The target is a lipoyl-binding domain-containing protein from Rikenellaceae.

Target sequence: MAEKQYDILETMHGCFQTTFSKKHLARKPWEPENPNHIKSNIPGTIVEVCVKEGQQVKAGDILIVFKAMKMNNNIRAAKDGKVLKIDVKEGDNVPNHTVMIEME

Starting minibinder: SNAAARKALARQLIMLLEDNRHRITGDEFDRFMMRGYEITEKADDDDADAVRALRRLIRQARAAINQ

Here is the predicted structure of the unmutated complex.
């Protein structure tokens, strides 16, 4: 879908159109499912893993160099914390929504 | 050049979406990011159409952020 899902049944015309309009679903700003998971936002390649399990980091520290859209992108810590688990390694090709790092 | 412009616009798109992530839905974020990915993956090295498509995508993302 270029634009978001599904054509609606055209029965009961006005009623279903109102009930199933794109605007019927409340528009809710994004929130992370698990705020301690650092996930890919686009498909890409892990160029470098810049931290180790158990390492304490500060907000803004670079965790991963991630190649996407034909350029390197730095994935940074959103907050101070400790790296609990690293789920990727250098050279990995990852799809969107891949958990790459688990933070404390 | 169009290649330099394309890279600058792709970076601008990523920054715009990430800086304003809490102002759009998760589905909107994903669609804008994946569309930017698709444009850049298909672009030739000196691709004026890709530049125009990225500029249009950025305008659409700004509109979604401000709705």
């Amino acid at each position: 879908m270029a634009e978001k899902q599904y054509d609606i049944l055209e029965t009961m015309h006005g009623c279903f159109q109102t009930t199933f309009s794109k605007k019927h679903l409340a528009r809710k700003p994004w929130e992370p499912e698990n705020p301690n998971h650092i996930k890919s936002n686009i498909p890409g390649t892990i160029v470098e893993v810049c931290v180790k399990e158990g390492q304490q980091v500060k907000a803004g520290d670079i965790l991963i160099v991630f190649k996407a859209m034909k350029m390197n992108n730095n994935i940074r810590a959103a907050k101070d914390g400790k790296v609990l688990k690293i789920d990727v390694k250098e050279g990995d090709n990852v799809p969107n929504h891949t958990v790459m790092i688990e933070m404390e | 050049s169009n290649a330099a412009a394309r890279k600058a616009l792709a970076r601008q798109l990523i920054m715009l979406l990430e800086d304003n992530r809490h102002r759009i839905t998760g589905d909107e974020f994903d669609r804008f990011m994946m569309r930017g990915y698709e444009i850049t993956e298909k672009a030739d090295d000196d691709d004026a159409d890709a530049v125009r498509a990225l500029r249009r995508l950025i305008r659409q993302a700004r509109a979604a952020i401000n709705q």

Every structure and outcome here comes from a computational model, so each is a plausible prediction that no experiment has checked.

## Step 1: E41G

We begin with E41G, in the binder's second helix, and it scores below the starting design. Glutamate and glycine alike only graze the target's Lys70. Elsewhere, binder His22 comes off target Trp30, and binder Arg6 is no longer near the like charge of Lys70. These changes explain little, though glycine's flexibility may weaken the helix.

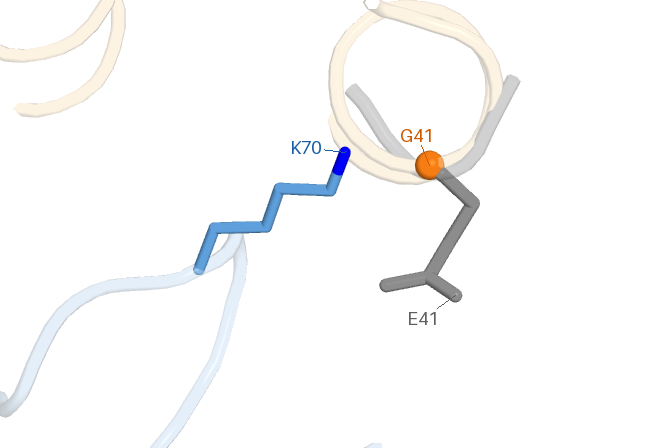
E41G beside target Lys70, with the old side chain in gray, the new in orange and target residues in blue. Throughout, dashed lines are the polar contacts of just the one model drawn; the text counts only contacts that most of the models share.

## Step 2: G26W

G26W, early in the second helix, scores far below the running best. The glycine hardly reaches target Trp30, whereas the tryptophan rests against both Trp30 and target His97. But the pose shifts. Binder Asp30 gains a hydrogen bond to target Asn96, while binder Ile24 loses its backbone hydrogen bond with Trp30, and other packing goes too. The large ring probably displaces the binder.

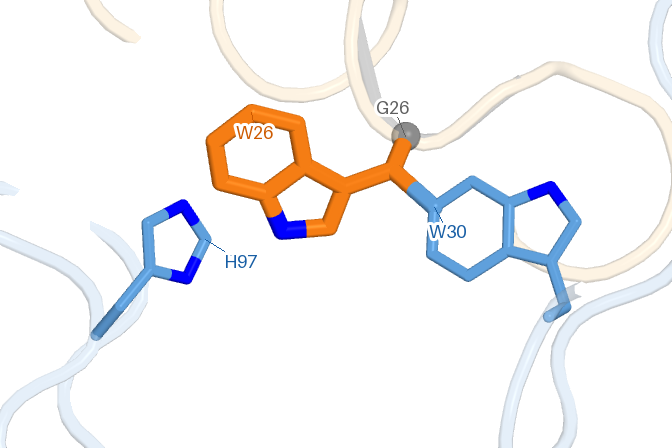
G26W with target Trp30 and His97, the old binder laid onto the new pose.

## Step 3: I24N

Next comes I24N, in the loop after the first helix, which also lands far below. The isoleucine makes a backbone-to-backbone hydrogen bond with target Trp30; with asparagine, the model cannot place the binder reliably. Asparagine has the same backbone groups, so the hydrophobic side chain may be what holds this loop in shape.

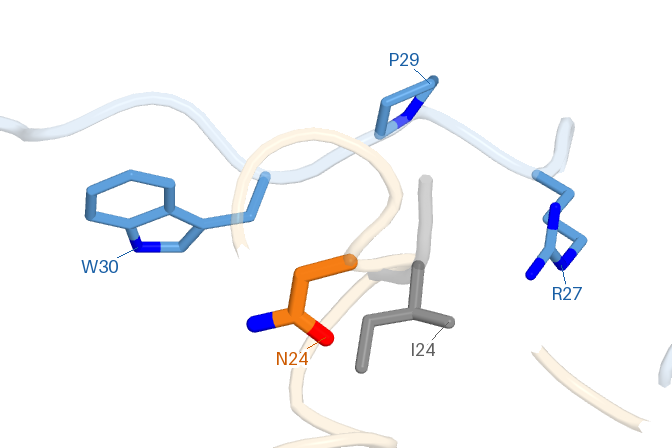
I24N near target Arg27, Pro29 and Trp30, the variant laid onto the earlier pose.

## Step 4: A10D

With A10D, in the first helix, the design scores below the running best. Alanine nestles against the target's Met69 and Met71, and aspartate keeps only Met69. A charged group is likely a poor partner for these greasy side chains.

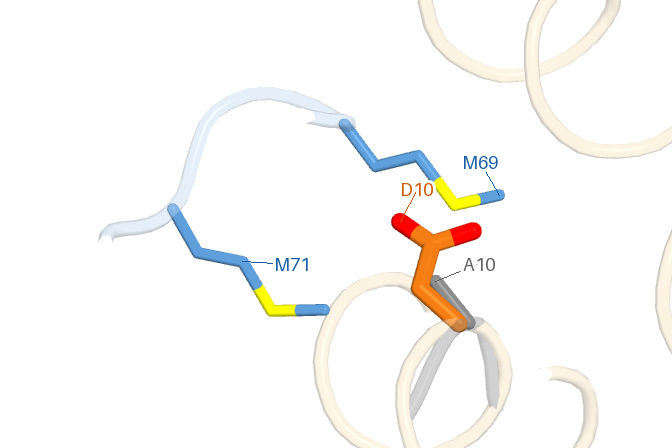
A10D with target Met69 and Met71, the old binder laid onto the new pose.

## Step 5: T40G

T40G, in the second helix, scores above the running best and is carried forward. Threonine lies against target Met69, and its backbone hydrogen-bonds to target Lys70. Glycine only brushes them, yet new packing appears: binder Lys7 on target Met71, binder Met33 on target Asn41, and binder Tyr37 on target Ile42. Removing the side chain seems to let the helices settle, although binder Arg21 and Thr25 give up contacts.

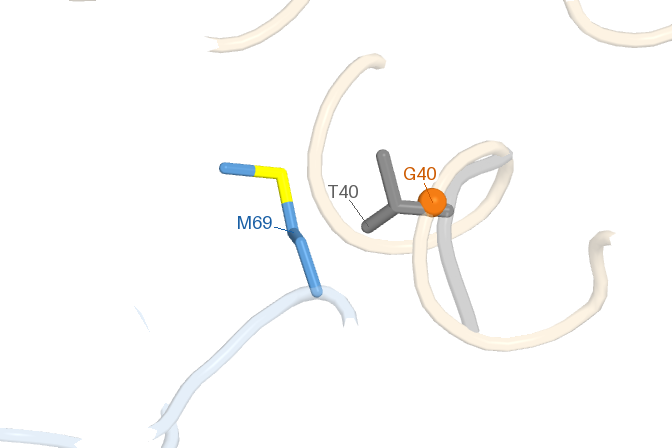
T40G beside target Met69, the old binder laid onto the new pose.

## Step 6: A64L

A64L, in the third helix, scores above the new running best, so we keep it too. Neither alanine nor leucine does more than skim target Arg27. However, binder Arg21 recovers its hydrogen bond to target Asn41, and binder Thr25 again leans on Arg27. The benefit looks indirect, perhaps through firmer packing within the binder.

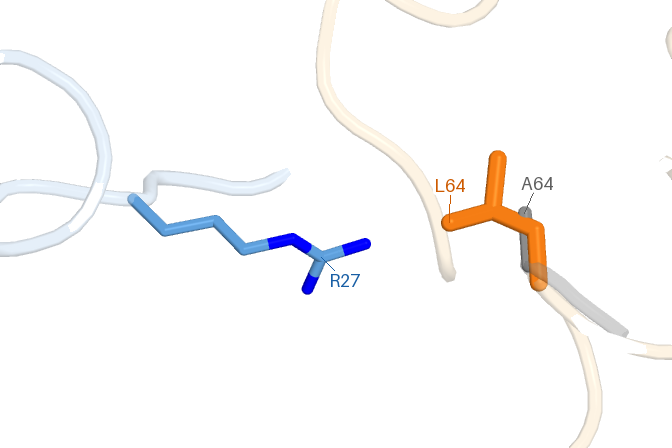
A64L near target Arg27, the old binder laid onto the new pose.

## Step 7: M33L

M33L, midway along the second helix, drops the design far below the running best. Both side chains sit against target Asn41 and Ile42, so the contacts offer no explanation. Possibly the slender, flexible methionine fits where a branched leucine is awkward.

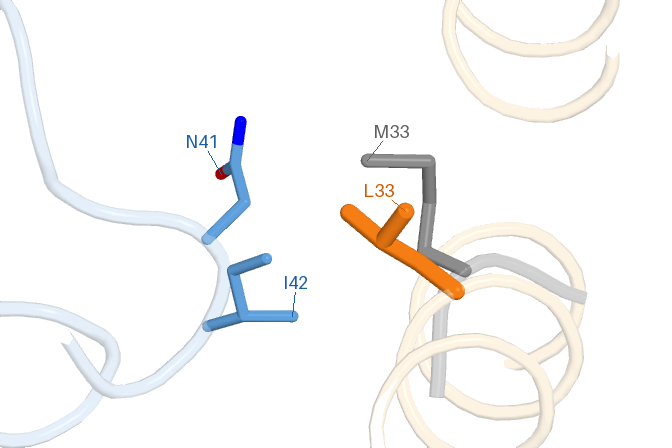
M33L with target Asn41 and Ile42.

## Step 8: R31S

R31S scores about level with the running best and is not kept. Neither residue at this second-helix position has a lasting contact with the target, which may be why losing the charge matters so little.

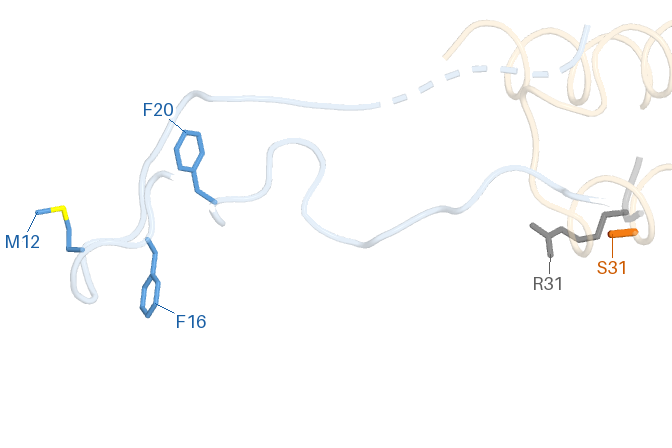
R31S with target Met12, Phe16 and Phe20.

## Step 9: G40T

G40T restores the original threonine, and the result scores below the running best. The contacts with target Met69 and Lys70 return, but binder Lys7 leaves target Met71, binder Tyr37 leaves target Ile42, and binder Glu41 loses a hydrogen bond to the Met69 backbone. This supports the idea that a side chain here obstructs its neighbors.

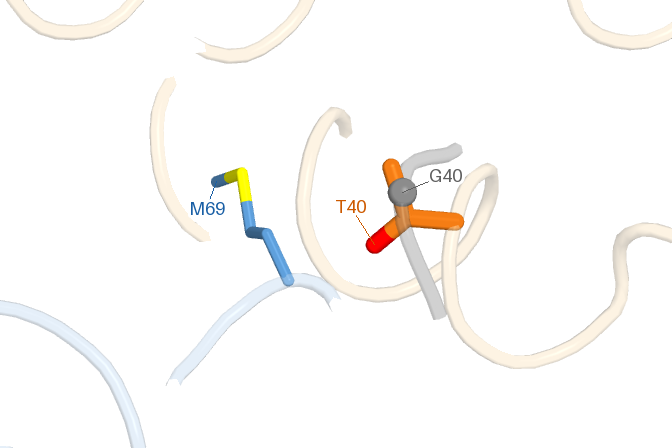
G40T beside target Met69.

## Step 10: D47E

For D47E, in the loop before the third helix, the design scores much the same, and the running best stands. Neither acid engages the target steadily. Binder Asp44 gains a salt bridge with target Lys70, while binder Ala43 loses its backbone hydrogen bond to that lysine, and binder Ile14 and Glu41 stop packing against target Met69.

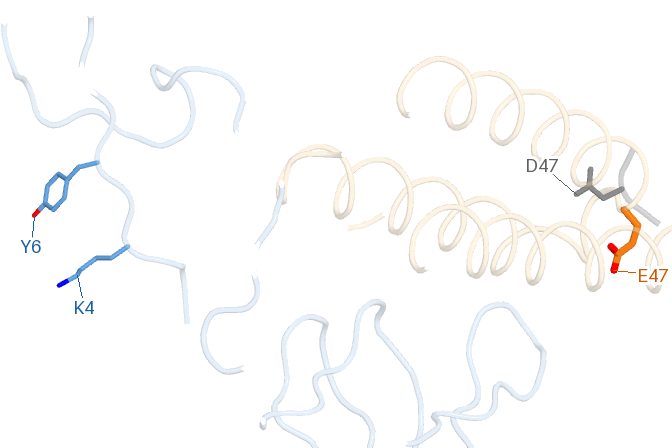
D47E with target Lys4 and Tyr6.

## Step 11: F29I

F29I, in the second helix, comes in below the running best. Phenylalanine lies against target Asn41, while isoleucine turns to target Trp30 instead, and binder Arg21 loses its hydrogen bond to Asn41. New contacts with target Leu9 and Gln17 do not make up the difference. The flat ring appears to suit Asn41 better.

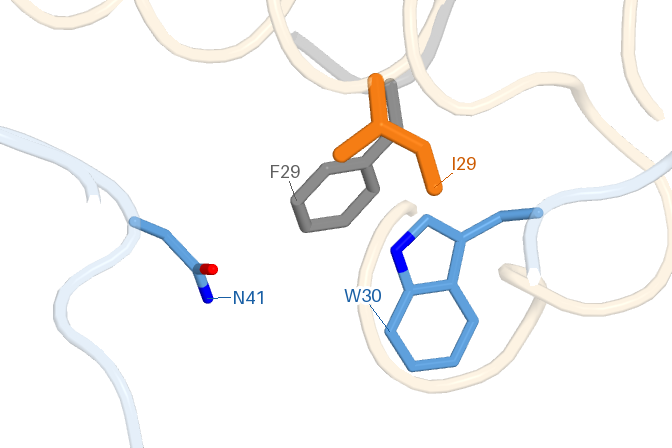
F29I with target Trp30 and Asn41.

## Step 12: E41Y

E41Y scores far below the running best. By now the glutamate packs against target Met69 and hydrogen-bonds to its backbone, while its own backbone bonds to target Lys70. With tyrosine, no dependable pose emerges. Since glycine also fared worse, this position may need glutamate's particular reach and polarity.

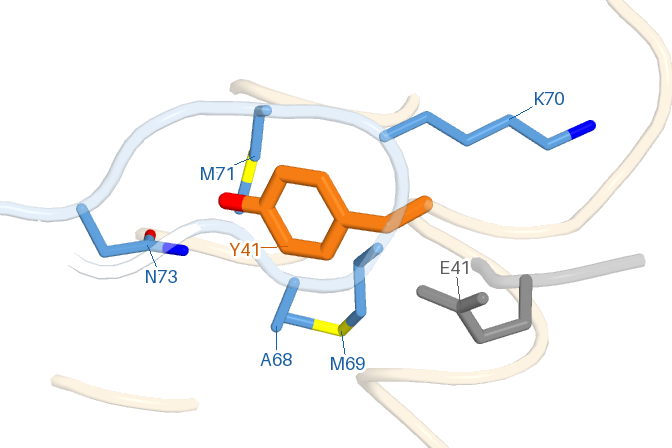
E41Y near target Met69, Lys70 and Met71, the variant laid onto the earlier pose.

## Step 13: L57Y

In the third helix, L57Y scores below the running best. Leucine makes no regular contact with the target, and tyrosine just grazes target Glu10. The cost may lie inside the binder, where a larger, more polar side chain could disturb the helical bundle.

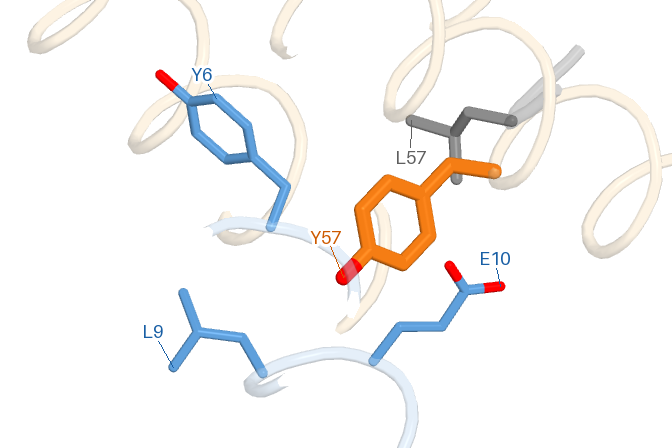
L57Y with target Tyr6, Leu9 and Glu10.

## Step 14: Y37M

Y37M, in the second helix, falls far below. Methionine meets the same target residues as tyrosine: Ile42, Pro43 and Met69. The contacts leave the drop unexplained, but a broad, rigid ring plausibly covers this hydrophobic patch better than a flexible chain.

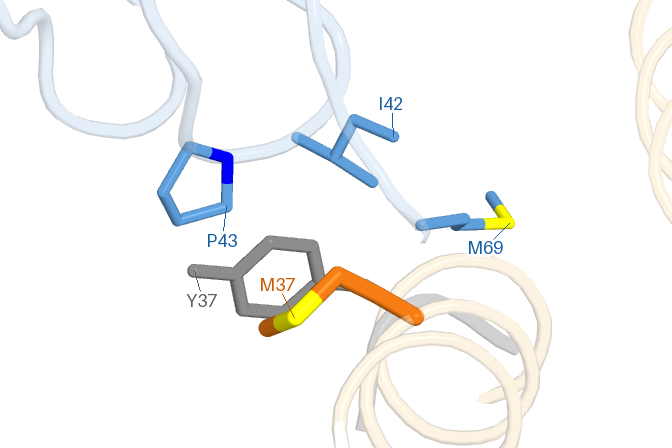
Y37M with target Ile42, Pro43 and Met69.

## Step 15: F29Y

F29Y adds just a hydroxyl, and scores far below the running best. The ring stays against target Asn41 and gains a hydrogen bond to it, but binder Met33 loses its packing there. Taken with isoleucine, this suggests a site fitted closely to phenylalanine, where an extra hydrogen bond cannot offset a poorer fit.

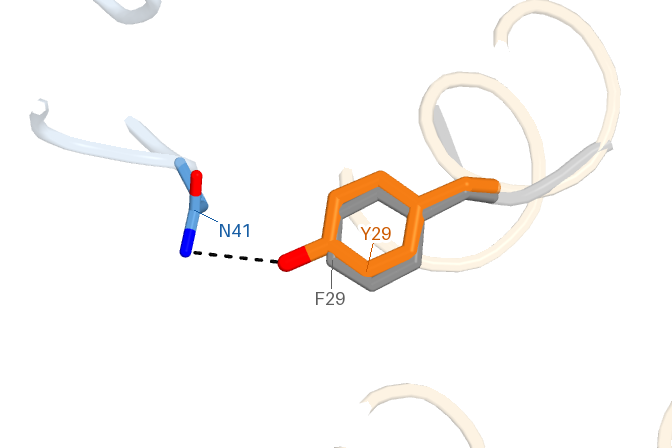
F29Y beside target Asn41.

## Step 16: D47L

With D47L, the design scores below the running best. Leucine stays clear of the target, as aspartate does, and the surrounding contacts change just as they did with glutamate, so they cannot explain the different outcome. The binder's loop may simply prefer an acidic side chain.

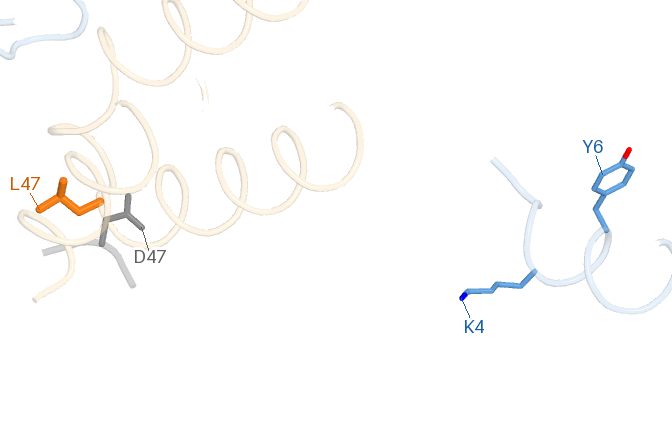
D47L with target Lys4 and Tyr6.

## Step 17: G40F

G40F scores far below the running best. Where glycine only brushes target Met69 and Lys70, phenylalanine presses on both, and the pose moves. Binder Met34 gains contacts, but binder Ala10 leaves target Met71, and binder Arg11 and Glu18 lose hydrogen bonds to target Asn72 and Asn41. Again, bulk here seems to cost the first helix its hold.

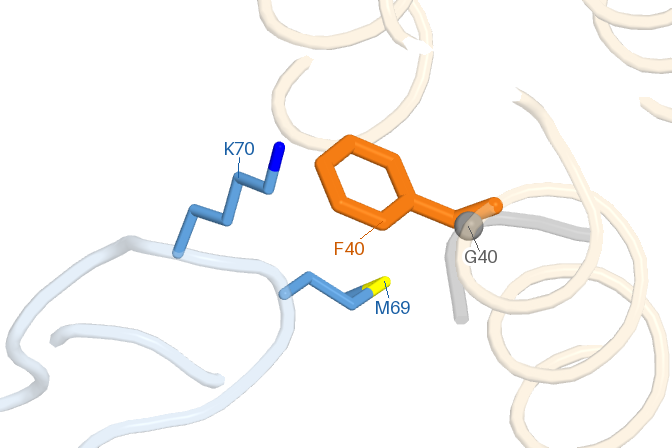
G40F with target Met69 and Lys70, the old binder laid onto the new pose.

## What the target wants

The overall best design carries T40G and A64L. It scores far above the start, with a confidently predicted interface.

Final sequence: SNAAARKALARQLIMLLEDNRHRITGDEFDRFMMRGYEIGEKADDDDADAVRALRRLIRQARALINQ

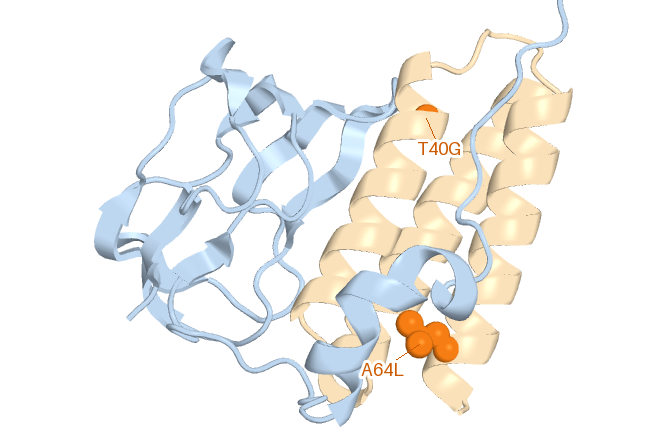
The final complex, with the target in pale blue, the binder in pale orange and the side chains changed from the start as orange spheres.

The predictions favor nonpolar packing on the target's Ile42, Pro43, Met69 and Met71. On the binder, that means a small Ala10, a flexible Met33 and an aromatic Tyr37, supported by Ile14 and Met34. Binder Phe29 suits target Asn41 best among the residues tried.

Polar contacts surround this packing: binder Glu41 reaches the target's Met69 backbone, binder Glu18 and Arg21 bond to target Asn41, binder Glu28 pairs with target Arg27, and binder Asp30 bonds to target His97. Binder Ile24 joins target Trp30 through the backbone and appears to need its hydrophobic side chain.

The predictions also favor glycine at binder positions 26 and 40, leucine at 57 and 64, and an acid at 47, while 31 tolerates serine. They argue against negative charge at position 10, substitutions at 29, 33, 37 and 41, and bulky rings at 26 and 40, which add contacts of their own but shift the whole binder.